Shaping a nanobody against a response regulator receiver

The starting design is a 118-residue nanobody that lies against the edge of a strand in its target, a response regulator receiver from Desulfurispirillum indicum.

Target sequence: MEVEEILKNKSVLIVEDEPLTRQMLARILSFRVGEVIVAANGKEGLELFHSRNPDIILSDLEMPVMNGADMIRAIRQVSPDKPIVVITAFDDDEHLACEADCVLVKPIFKKELLGVLAAVAQKL

Starting nanobody: QVQLVESGGGLVQAGGSLRLSCVVSGSIRALFNMGWYRQAPGKQRELVAAITLRGITKYVDSVKGRFTISKDNAKKTVYLQMNSLKPEDTADYFCNLESWSSGRPQVWGQGTQVTVSS

This is the structural model for those sequences.
Amino acid sequence: MEVEEILKNKSVLIVEDEPLTRQMLARILSFRVGEVIVAANGKEGLELFHSRNPDIILSDLEMPVMNGADMIRAIRQVSPDKPIVVITAFDDDEHLACEADCVLVKPIFKKELLGVLAAVAQKL
Amino acid sequence: QVQLVESGGGLVQAGGSLRLSCVVSGSIRALFNMGWYRQAPGKQRELVAAITLRGITKYVDSVKGRFTISKDNAKKTVYLQMNSLKPEDTADYFCNLESWSSGRPQVWGQGTQVTVSS
């Protein structure tokens, strides 16, 4: 139960442009974290990062308007140690070269997602 | 299932160099930190070097300035360049992948022997 204890008081910003995927991720986290914040693209994600100061960021990389890699770079300029987890369909150089702390490869399993979020939430 | 295979060990004279490689194979579900550990006979396994996904490195004091950890994400490979080797570096060297899949925090390789002679 260490995972649930770590996450129960954490806020998580989900950045995902696909509405059904965004809803699914929010549902997975809804009763496991302290707060779920959702953004539909990198621009919204960056705005909510600034206004809400989430504990953890969970982002897809491939999004219109502002992609996840650009959003993460902007966040790193302000908060170099913010816990960031990226979800991707691919494990190639382009997708693994982002500035995230962890990359999860689809398909997403609930226990795996929660475990990774708990791990990045803990200080080094 | 994920497997780690180390290579590049061997016998080398003091002052020499070796490059260890660790290839990650199988279905990788989460990419996080990787590292090299070593174990001399009768001693506990100790951290040598670690590298985060972002490329931030950490070294035990006894190898700083002599060893360099690096990675190639495209090849799913982690390297340990060992320069200025000393007899006290003699050990089995193990690669490690931190993983949170199903609550299993670490995956280990089978090791590669490094022997440094005078």

All structures and outcomes here are computed predictions, and none has been measured. Residues are numbered sequentially along each chain, without an antibody numbering scheme.

In CDR1, the binder's Arg29 and Leu31 form backbone hydrogen bonds with the target's Val105 and Val103, while Phe32 rests against the target's Asp101, Cys102 and Val120. From CDR2, Leu53 covers the start of the same target strand, and Arg54 reaches the loop before it. Trp100 in CDR3 leans on a target helix. The framework adds Asn73, against the target's Leu96, and Lys76, in a salt bridge with the target's Asp91.

1. Leu31 to Gly together with Arg54 to Lys is expected to hurt. Leu31 touches the target's Leu96, and Arg54 lies along the target's Arg76, Glu99, Ala100 and Asp101. The mutant cannot be placed on the target with confidence. Glycine gives up a hydrophobic side chain and lysine a guanidinium group, but this pairing cannot separate their effects.

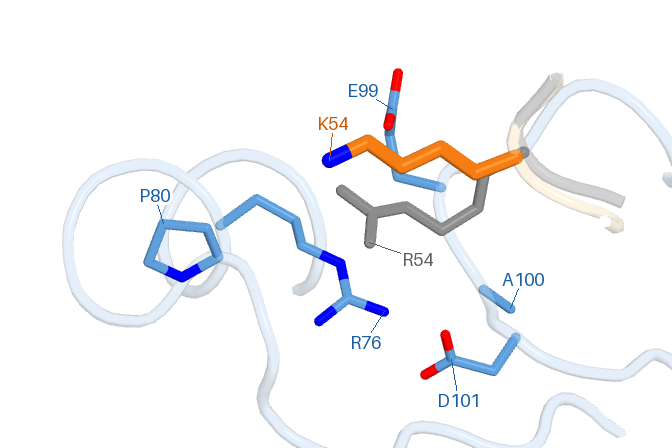
Arg54 to Lys, overlaid on the earlier design's pose near target Arg76, Pro80 and Asp101, with the old side chain gray, the new one orange and target residues blue. The close-ups each come from a single predicted structure, whose polar contacts are dashed; only those that persist from model to model count as bonds in the text.

2. Leu53 to Phe leaves predicted binding about the same. The ring keeps leucine's contacts with the target's Asp101 and Val103 and trades Cys102 for Leu96. There seems to be room for a larger hydrophobic group, though no reward for it, and the starting design remains the current lead.

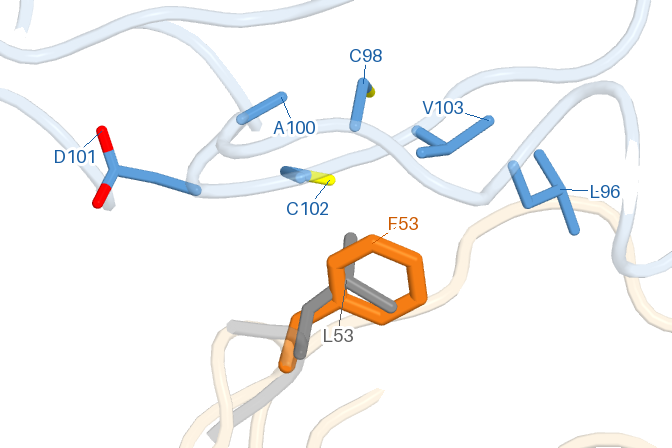
Leu53 to Phe beside target Leu96, Asp101, Cys102 and Val103.

3. Arg29 to His comes out behind in the prediction. The arginine hydrogen-bonds to the target backbone from Val105 to Pro107, lies against Phe109 and forms a salt bridge with Glu112. With histidine, no reliable pose emerges. A shorter, mostly neutral side chain probably cannot span that loop and still pair with the acid.

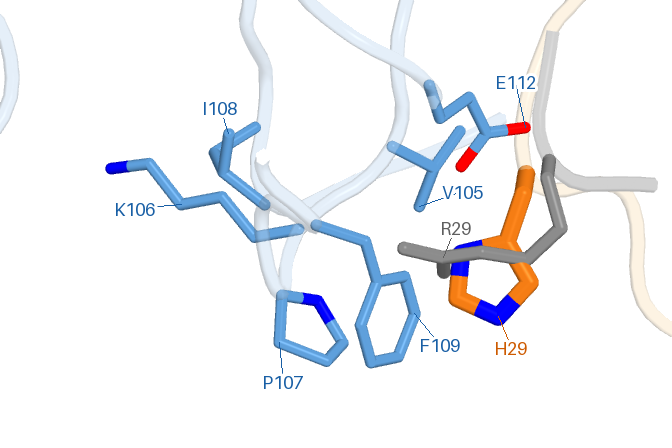
Arg29 to His near target Val105, Pro107, Phe109 and Glu112.

4. Arg54 to Tyr is predicted to destabilize the complex. Arginine hydrogen-bonds to the backbone of the target's Pro80 and brings positive charge near Glu99 and Asp101, although the target's Arg76 is also close. Tyrosine removes that like-charge pairing, yet its placement is uncertain. A rigid, neutral ring may simply be a poor match for this acidic loop.

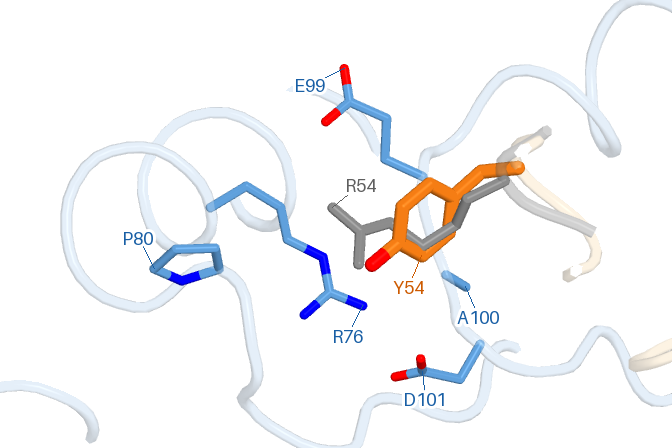
Arg54 to Tyr among target Arg76, Pro80, Glu99 and Asp101.

5. With Leu53 to Ile, predicted binding is weaker. Leucine's seat on the target's Asp101, Cys102 and Val103 gives way to an unresolved pose. Since phenylalanine is tolerated, shape is a likelier cause than size: isoleucine branches right next to the backbone, where the other two do not.

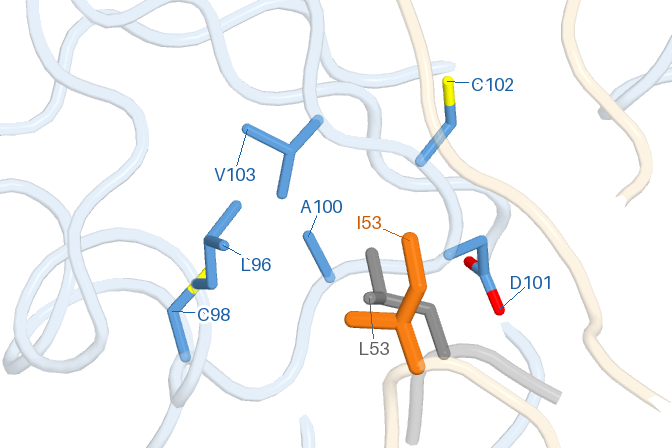
Leu53 to Ile next to target Asp101, Cys102 and Val103.

6. Arg29 to Met is expected to hurt. Methionine is long and flexible, but it cannot reproduce arginine's side-chain hydrogen bonds or its salt bridge to the target's Glu112, and the complex is not confidently modelled. Taken with histidine, this suggests that the position needs both reach and a charged, hydrogen-bonding tip.

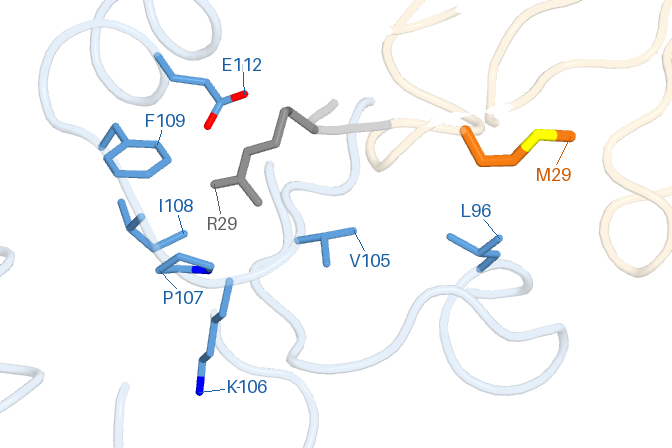
Arg29 to Met, superposed on the earlier design's pose, with target Val105, Pro107, Phe109 and Glu112.

7. Ala30 to Gly comes out behind in the prediction. Alanine only grazes the target's Val103 and Leu104, so lost contact hardly explains why the mutant has no dependable pose. Perhaps glycine loosens the backbone between Arg29 and Leu31, the binder residues that pair with the target strand.

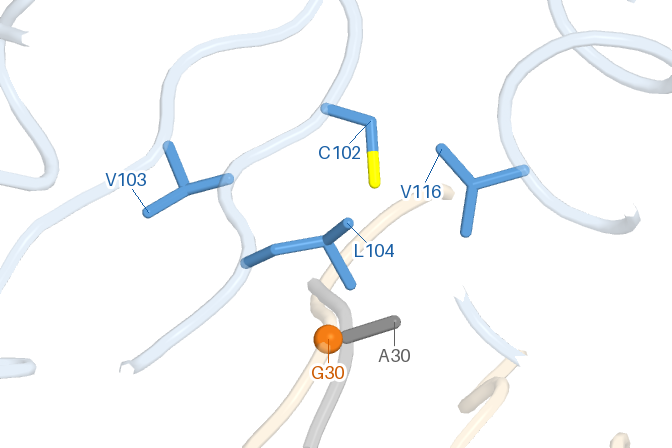
Ala30 to Gly alongside target Val103 and Leu104.

8. Trp100 to Phe makes little difference to predicted binding. The smaller ring keeps the target's Val116 and Ala119 and lets go of Gly115. This helical patch appears to accept either aromatic side chain. The current lead is still the starting design.

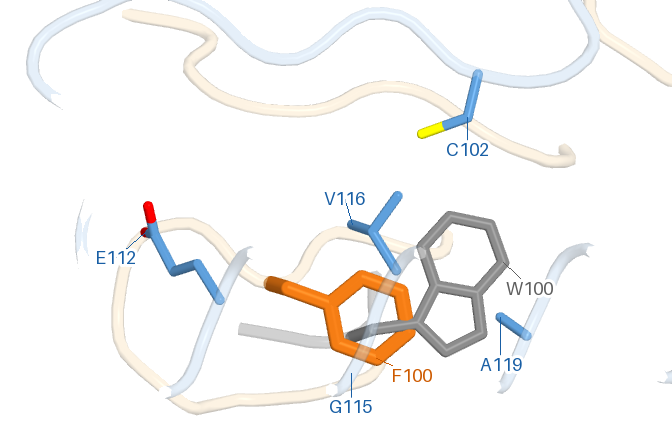
Trp100 to Phe against target Gly115, Val116 and Ala119.

9. Leu31 to Tyr is predicted to stabilize the complex greatly. Tyrosine retains leucine's contact with the target's Leu96 and its backbone hydrogen bond to Val103. It also reaches Val105 and Asp91, hydrogen-bonding to the latter. The likely reason is that this spot is a hydrophobic surface with an acid at its rim, which suits a ring tipped with a hydroxyl. This design becomes the current lead.

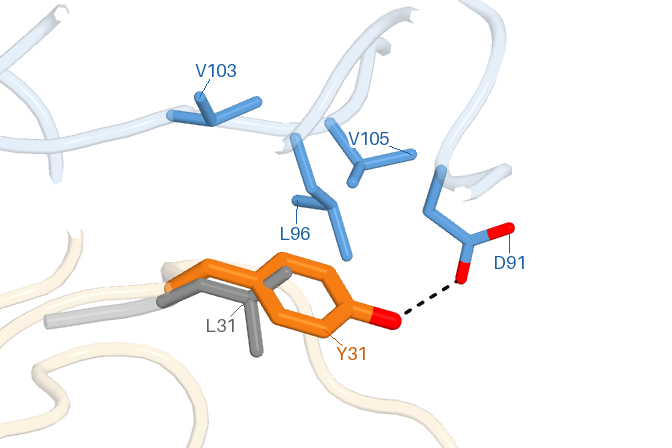
Leu31 to Tyr with target Asp91, Leu96, Val103 and Val105.

10. With Ile28 to Tyr and Phe32 to Leu, predicted binding is stronger. Ile28 brushes the target's Val105, whereas Tyr28 makes no consistent contact. Leu32 keeps only Cys102 from phenylalanine's footprint on the target's Asp101, Cys102, Ala119 and Val120. The gains lie elsewhere: the binder's Arg29 settles against Val105, and its Asn33 and Ala50 meet the target's last residue, Leu124. The nanobody may be seating itself a little differently, but neither mutation can take the credit alone. Both join Tyr31 in the current lead.

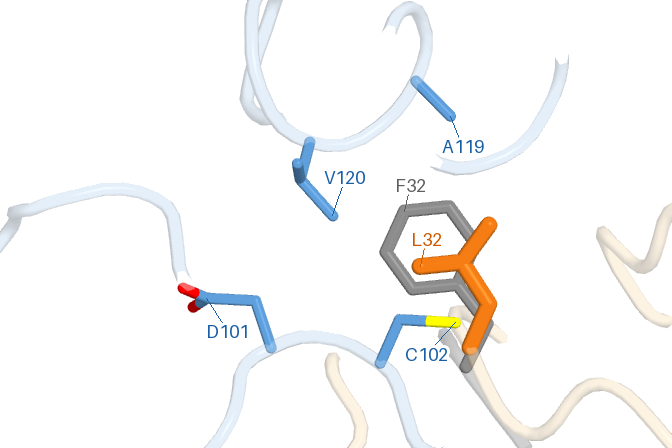
Phe32 to Leu near target Asp101, Cys102, Ala119 and Val120.

11. Ser27 to Arg combined with Arg54 to Lys comes out far behind in the prediction. Neither residue at position 27 engages the target steadily. Lysine keeps arginine's contacts, including the salt bridge that the current lead makes with the target's Asp101. Elsewhere, the binder's Arg29, Ala50 and Trp100 lose touch with the target's Val105, Leu124 and Val3, respectively. Arg29 moves closer against Glu112 and the binder's Lys76 regains its salt bridge to Asp91, apparently without compensating. The mutated sites themselves offer no clear explanation.

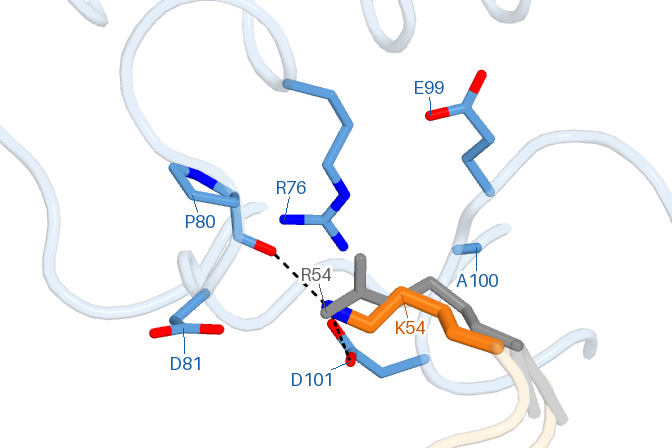
Arg54 to Lys amid target Arg76, Pro80, Glu99 and Asp101.

12. Ser27 to Arg with Leu32 to Phe is expected to hurt badly. Arg27, like serine, finds no steady partner. Phe32 keeps the target's Cys102 and recovers Ala119 and Val120, while the binder's Arg29 loses Val105 and Trp100 loses Val3. The larger ring might shift the nanobody, though Arg27 could also be responsible. More contact at one position need not improve the whole interface.

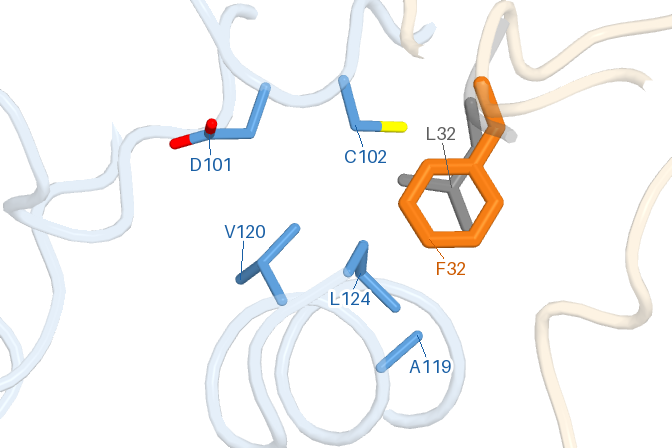
Leu32 to Phe by target Cys102, Ala119 and Val120.

13. Ala50 to Glu and Ser101 to Ala together make predicted binding much weaker. Glu50 exchanges alanine's contact with the target's Leu124 for a salt bridge to Lys123, and Ala101 drops serine's marginal contact with the target's Glu112. CDR1 also rearranges: Tyr28 takes up the target's Asp91 and Val105, while Tyr31 loses Asp91 and Arg29 loses Val105. The new salt bridge seems a poor trade for these losses, whichever mutation causes them.

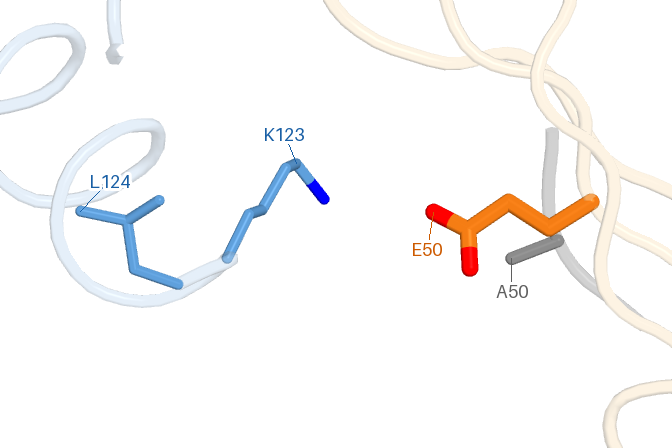
Ala50 to Glu beside target Lys123 and Leu124.

14. Arg54 to Lys, on its own, is predicted to destabilize the complex sharply. Lysine preserves the hydrogen bond to the target's Pro80 and the salt bridge to Asp101, so local contacts do not explain the drop. Farther away, the binder's Arg29 no longer rests against the target's Val105 and Pro107. Arginine's broad, flat tip may hold the nanobody in an orientation that lysine cannot. This mutation could account for the loss in design 11 without Arg27.

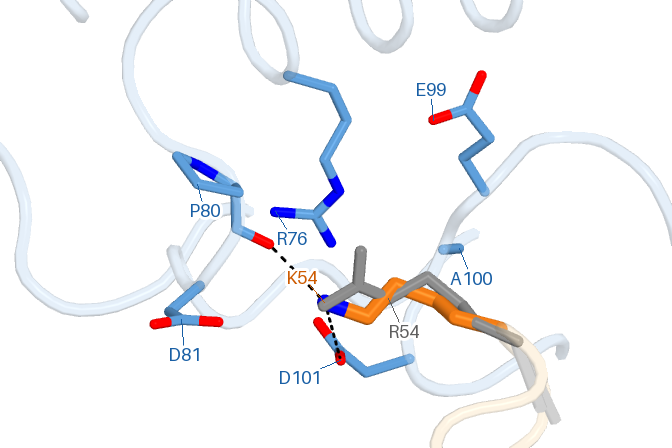
Arg54 to Lys with target Arg76, Pro80, Asp81 and Asp101.

15. Leu32 to Phe paired with Arg54 to Lys falls far behind in the prediction. The current lead has Leu32 on the target's Cys102 and Arg54 bridged to Asp101, but the mutant yields no trustworthy pose. Lysine is already costly alone, so we learn only that restoring phenylalanine does not rescue it.

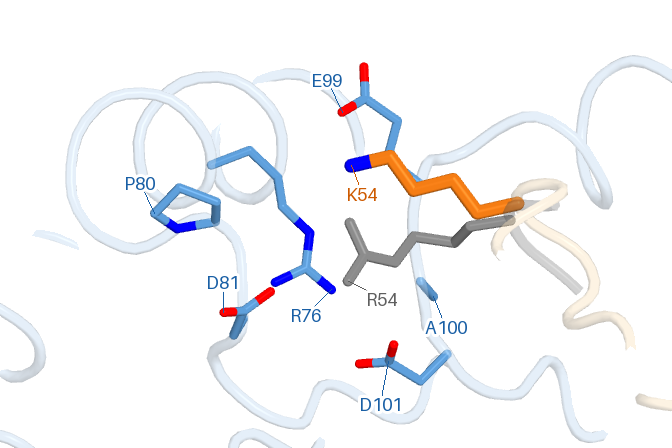
Arg54 to Lys, laid over the earlier design's pose, near target Arg76, Pro80 and Asp101.

The best overall is design 10, which carries Ile28 to Tyr, Leu31 to Tyr and Phe32 to Leu. Its interface is modelled with confidence, and its predicted binding is far stronger than that of the starting design.

Final nanobody: QVQLVESGGGLVQAGGSLRLSCVVSGSYRAYLNMGWYRQAPGKQRELVAAITLRGITKYVDSVKGRFTISKDNAKKTVYLQMNSLKPEDTADYFCNLESWSSGRPQVWGQGTQVTVSS

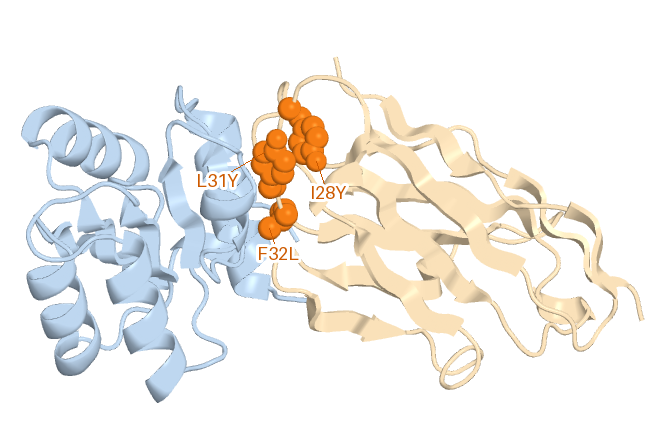
The whole final complex, with the target pale blue, the binder pale orange and side chains that differ from the start as orange spheres.

The predictions favor a binder that pairs its backbone with the target's Val103 and Val105 and anchors that pairing with an arginine at each end. Arg29 serves the target's Pro107 loop and Glu112, and Arg54 serves Pro80 and Asp101. Between them, position 31 does best with tyrosine, covering the target's Leu96 and Val105 while hydrogen-bonding to Asp91. Position 53 accepts leucine or phenylalanine, and position 100 tryptophan or phenylalanine. Leu32 is favored in company with Tyr28, an arrangement in which the binder's Asn33, Ala50, Thr52 and Lys58 gather around the target's Leu124.

The predictions argue against replacing either arginine, even with lysine at 54, and against glycine at 30 or isoleucine at 53. Arg27 and Glu50 also warrant caution, although each appears only alongside another mutation.